Our target is a lipoprotein from Bacteroidota, or possibly one domain of it. The site combines a loop near its N terminus, a short helix, and neighboring strands that carry both hydrophobic and charged side chains. The binder is a nanobody, numbered sequentially along its chain.

Here is the target: MSRIILLAFILVSCNAAKPQATINPQQLAEVVLGKGLQEFYNESQTHILFVQQAAAYPNQPIKFLIIEKASGKALFEKSFRPGYVKWLNNNTIEYEDLPGIARQNEGNYIKTWTIPPAAQAH

And here is the starting nanobody: QVQLQESGGGLVQAGSSLRLACAATGSTSKIRFTGWYRQAPGKQRGMVAIISSDGNSAYADSVKGRFTISRDNAKNTVYLQMNSLKPEDTATYYCHAAVWRGVGGALYTIDYWGQGTQVTVSS

Every structure and binding change we discuss is computed by a model, and none is measured. At the outset, the binder's CDR1 and CDR2 meet the target's helix, CDR3 lies against the strands, and framework residues touch the loop. We compare each mutant with the reference, meaning the best design so far.

We begin in CDR2 with p.Asn56Leu, which is predicted to be very harmful. The binder's Asn56 rests against target Val31 and hydrogen-bonds to its backbone. With leucine, the model cannot place the binder reliably. Leucine is similar in size but has no polar group, so the missing hydrogen bond is a likely cause.

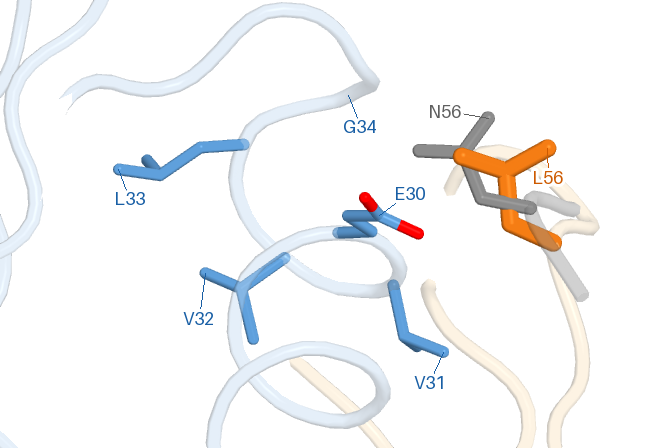
The binder's p.Asn56Leu is shown near target Val31 and Val32, with the old side chain gray, the new one orange and target residues blue. Throughout, dashed lines are the polar contacts of just the one model drawn; the text counts only contacts that most of the models share.

Two positions along, p.Ala58Leu is predicted to be helpful. Alanine only grazes target Gln27 and Val31, whereas leucine settles against both, plausibly covering more of the helix's nonpolar surface. Elsewhere, binder Phe33 gains contact with target Val32, binder Met47 reaches target Ile23, and binder Asp54 forms a salt bridge with target Lys63. The backbone of binder Tyr59 gives up its hydrogen bond to target Gln27. This mutant becomes the reference.

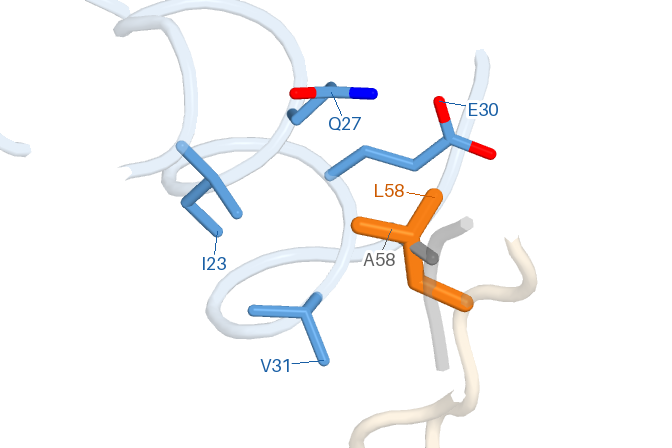
The binder's p.Ala58Leu is shown with target Ile23, Gln27, Glu30 and Val31.

In CDR1, p.Phe33Glu is computed to be highly unfavorable. The binder's phenylalanine lies against target Leu28 and Val32, and with glutamate no dependable pose emerges. Trading a ring for a charge beside these hydrophobic residues probably costs both packing and the energy of stripping away water.

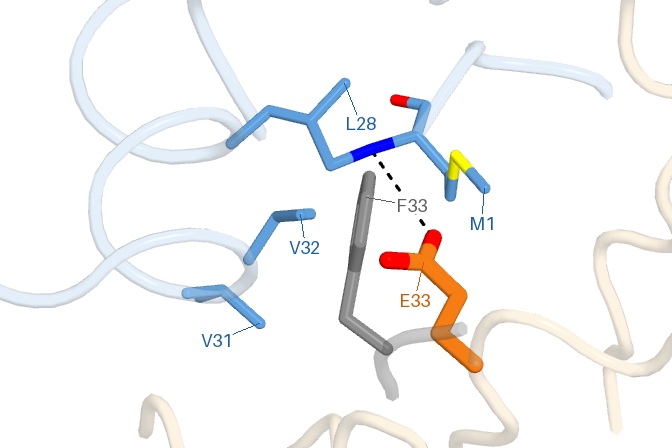
The binder's p.Phe33Glu is shown with target Leu28, Val31 and Val32.

Moving to CDR3, p.Leu107Met ranks far worse. The binder's Leu107 makes a backbone-to-backbone hydrogen bond with target Leu75 and nestles against Leu75 and Phe76. Methionine loses that bond and only brushes the strand from Ala74 to Glu77. Hydrophobicity alone seems insufficient, and the flexible, unbranched chain may hold the loop less well.

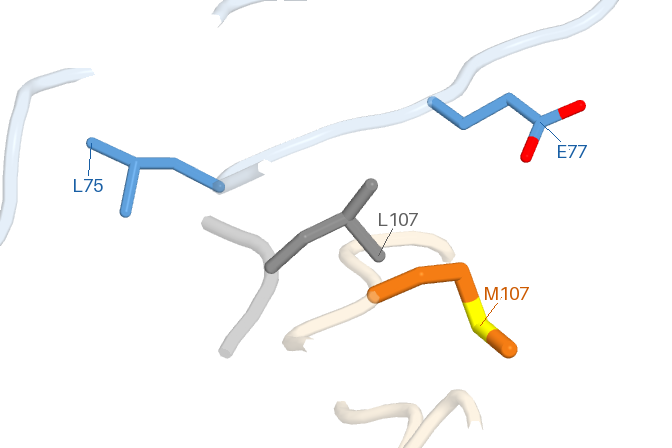
The binder's p.Leu107Met is shown near target Leu75 and Glu77, with the old binder laid onto the new pose.

At the same position, p.Leu107Phe is expected to hurt badly. Where leucine sits snugly on the target strand, phenylalanine leaves the placement of the binder uncertain. A broad, rigid ring may not fit while the two backbones stay close enough to pair.

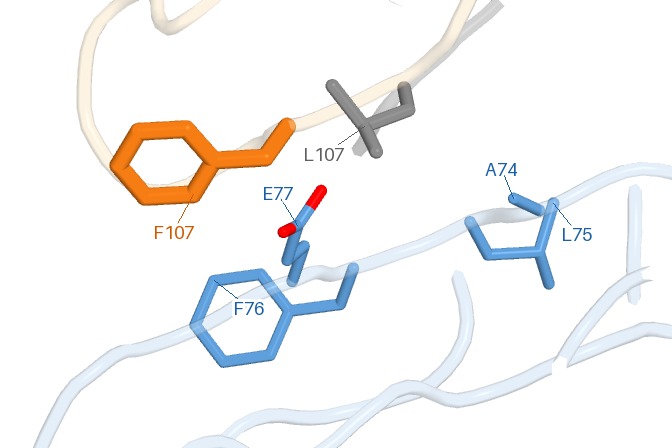
The binder's p.Leu107Phe is shown beside target residues Ala74 through Glu77.

Back in CDR2, p.Ser57Gly is predicted to weaken binding greatly. Neither residue keeps a consistent contact with the target, and binder Phe33 even gains one with target Val31, so the contacts do not explain this. Glycine might loosen the loop between the binder's Asn56 and Leu58.

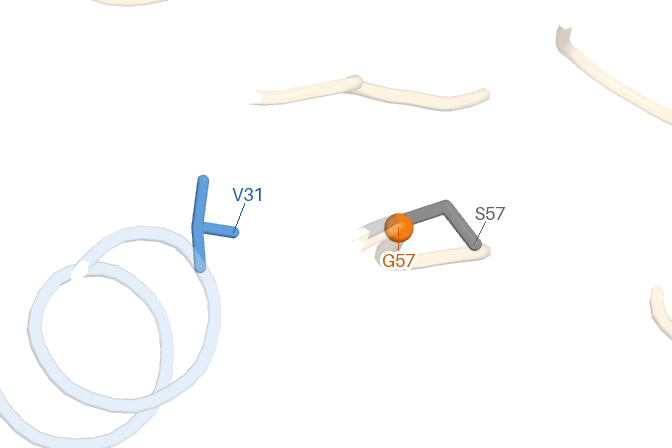
The binder's p.Ser57Gly is shown with target Val31.

The CDR3 substitution p.Leu107Thr ranks much worse than the reference. Threonine keeps the backbone hydrogen bond to target Leu75 but loses leucine's packing against Leu75 and Phe76. Binder His96 also loses touch with target Ala21. Backbone pairing apparently needs support from a side chain with enough nonpolar reach.

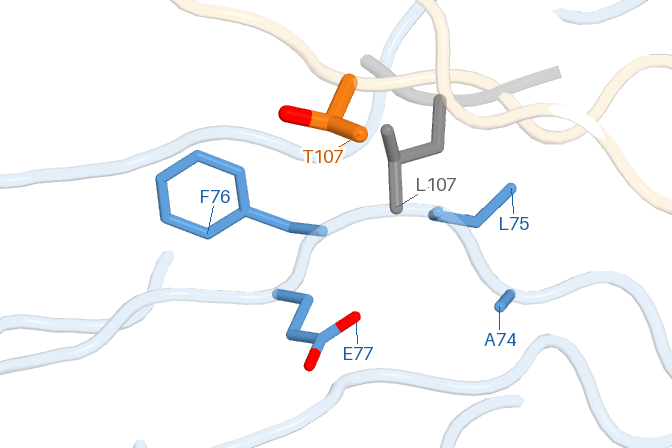
The binder's p.Leu107Thr is shown alongside target Ala74, Leu75, Phe76 and Glu77.

With p.Leu107Glu, the change is computed to be strongly unfavorable. The backbone bond goes, the binder shifts, and glutamate merely skims target Leu75 and Trp113. The binder's Met47, His96 and Trp100 lose contact with target Ile23, Ala21 and Val32, respectively. A carboxylate is probably a poor match for this hydrophobic patch, especially with target Glu77 nearby.

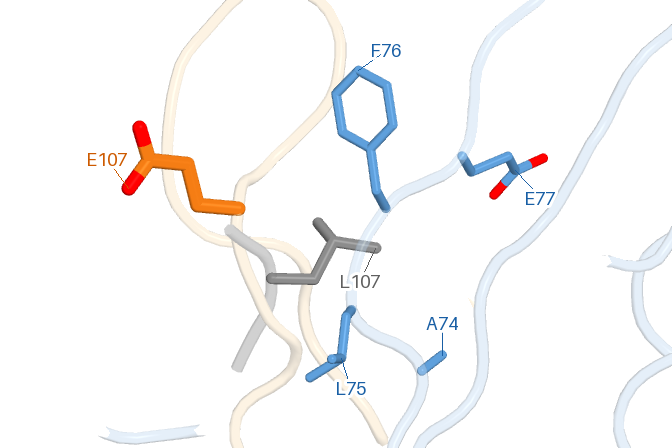
The binder's p.Leu107Glu is shown next to the target strand from Ala74 to Glu77.

In CDR2, p.Ser52Asn is expected to hurt. Serine touches target Val31 and hydrogen-bonds to its backbone. Asparagine does the same and adds a bond to the backbone of target Val32, but binder Asn56 loses both its hydrogen bond and its packing with Val31. The larger side chain may gain its bond at a neighbor's expense.

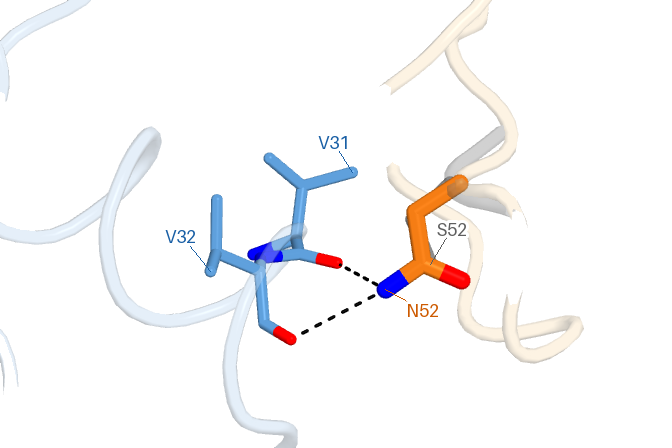
The binder's p.Ser52Asn is shown with target Val31 and Val32.

Nearby, p.Leu58Tyr is predicted to be very harmful. Tyrosine keeps leucine's contacts with target Gln27 and Val31 and also reaches Glu30, while binder Phe33 loses target Val32. The bulky ring may alter how the helix seats, so touching more residues need not mean a better fit.

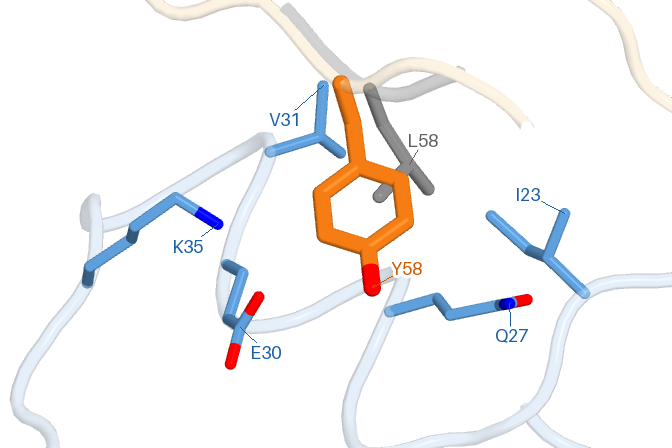
The binder's p.Leu58Tyr is shown near target Gln27, Glu30 and Val31.

For p.Trp100Arg in CDR3, the model predicts much weaker binding. The binder's tryptophan spans target Val32, Leu65, Ala74 and Glu77, linking helix and strands. Arginine finds no lasting contact, even though Glu77 offers an opposite charge. Binder Gly105 also loses its backbone hydrogen bond to target Trp113, and binder Ala106 and Leu107 lose their packing with target Pro116 and Leu75. This suggests that the indole ring anchors much of the loop.

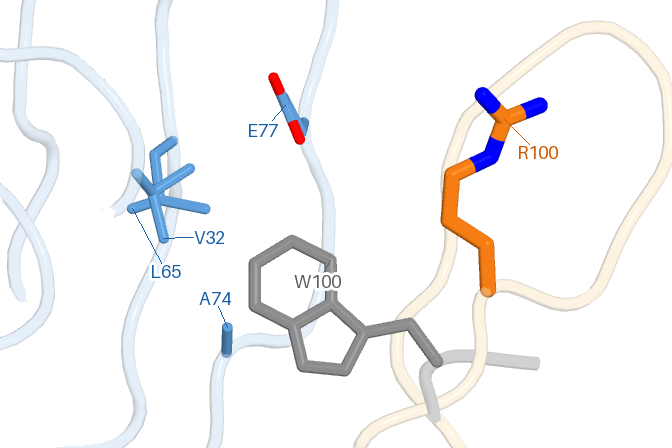
The binder's p.Trp100Arg is shown with target Val32, Leu65, Ala74 and Glu77.

Returning to CDR2, p.Leu58Asn ranks worse. Asparagine still meets target Gln27 but lacks leucine's contact with Val31. The binder's Phe33, Gln44 and Arg45 pick up target Ala74, Thr22 and Ala21, while its Ile50 and His96 lose target Ile23 and Ala21, and the salt bridge from binder Asp54 to target Lys63 breaks. A polar amide probably suits the valine less well than leucine's methyl groups do.

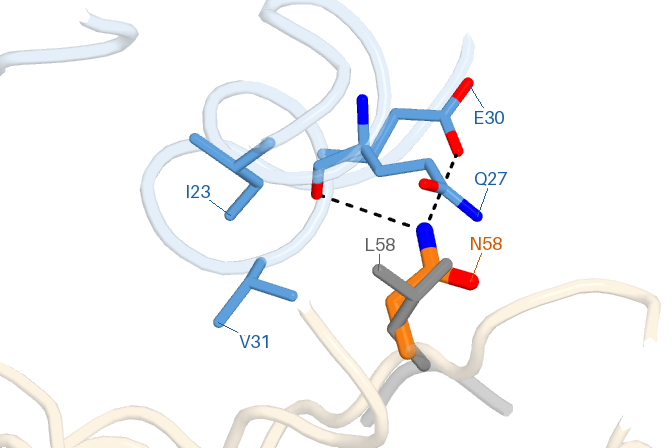
The binder's p.Leu58Asn is shown beside target Ile23, Gln27, Glu30 and Val31.

At that same spot, p.Leu58Gly is computed to be highly unfavorable. The side chain that meets target Gln27 and Val31 is gone, and the model settles on no trustworthy arrangement. Lost packing and a floppier backbone could both contribute.

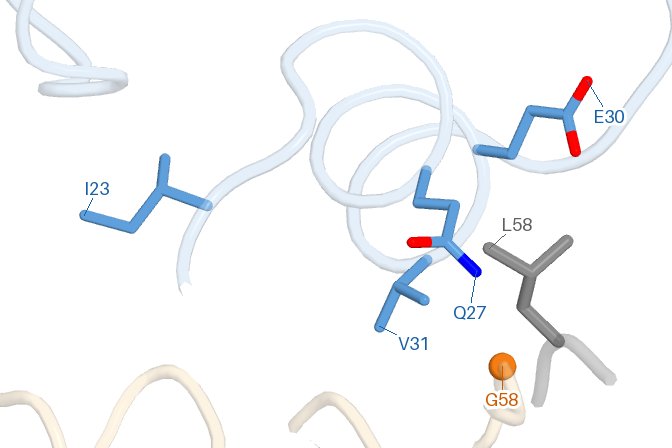
The binder's p.Leu58Gly is shown near target Ile23, Gln27, Glu30 and Val31.

In CDR1, p.Phe33Tyr is predicted to strengthen binding. Tyrosine keeps phenylalanine's contact with target Leu28 but not with Val32, and binder Arg32 loses its hydrogen bond to the backbone of target Val32. These contacts do not account for the gain, though keeping a ring against Leu28 may be why tyrosine is accommodated where glutamate is not. This mutant becomes the reference.

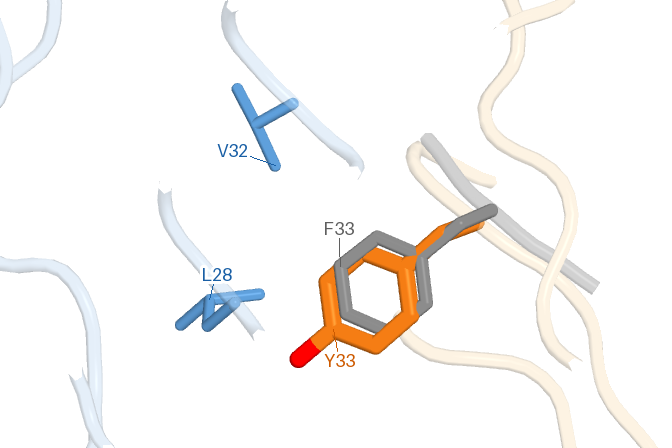
The binder's p.Phe33Tyr is shown with target Leu28 and Val32.

On this new background, p.Ser52Asn again ranks worse. As before, asparagine keeps serine's contacts with target Val31 and adds a hydrogen bond to the backbone of Val32. This time the losses are salt bridges, from binder Asp54 to target Lys63 and from binder Asp111 to target Lys73. In both backgrounds, the extra bulk seems to disturb contacts elsewhere.

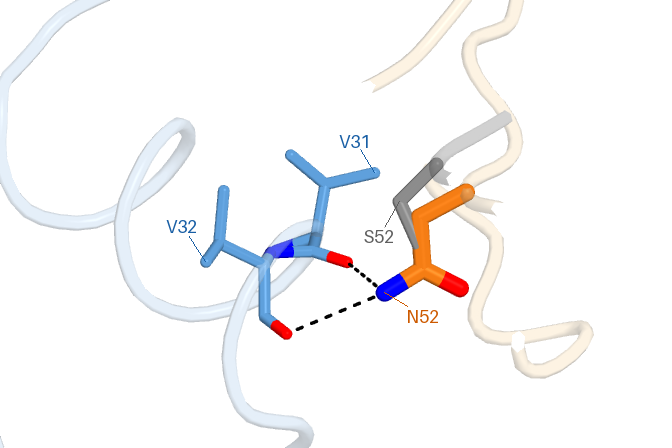
The binder's p.Ser52Asn, on the Tyr33 background, is shown with target Val31 and Val32.

The best design therefore carries p.Ala58Leu and p.Phe33Tyr. It ranks far better than the start, and its interface is predicted with confidence.

Its sequence is: QVQLQESGGGLVQAGSSLRLACAATGSTSKIRYTGWYRQAPGKQRGMVAIISSDGNSLYADSVKGRFTISRDNAKNTVYLQMNSLKPEDTATYYCHAAVWRGVGGALYTIDYWGQGTQVTVSS

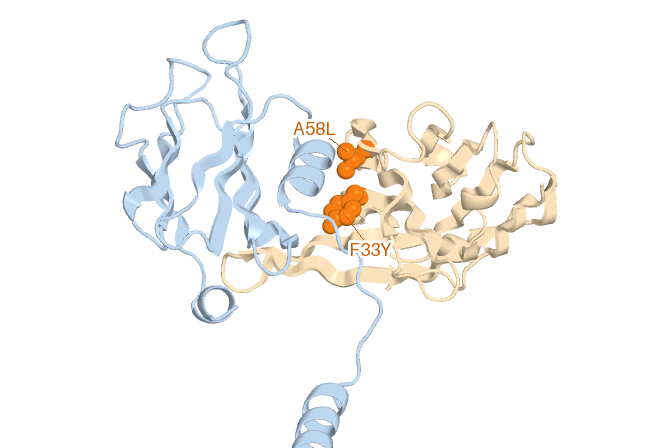
The final complex is shown with the target pale blue, the binder pale orange and the side chains that differ from the start as orange spheres.

So what does this target want from a binder? Along its helix, the predictions favor an aromatic ring at binder position 33, with tyrosine ahead of phenylalanine, and a medium-sized hydrophobic leucine at 58. They favor the compact, polar Ser52 and Asn56 for bonding to the backbone of target Val31, and serine over glycine at 57. On the strands, they favor binder Trp100 as a broad anchor and binder Leu107 for its combination of backbone pairing and close fit.

Around this core, the modelled interface has salt bridges from binder Arg32, Asp54 and Asp111 to target Glu77, Lys63 and Lys73, along with framework contacts to the target's loop, though no substitution probes these directly. The predictions disfavor charges at binder positions 33, 100 and 107, glycine at 57 or 58, leucine at 56, and extra bulk at 52. At 58 and 107, they favor leucine over every alternative tried, whether larger, smaller or more polar.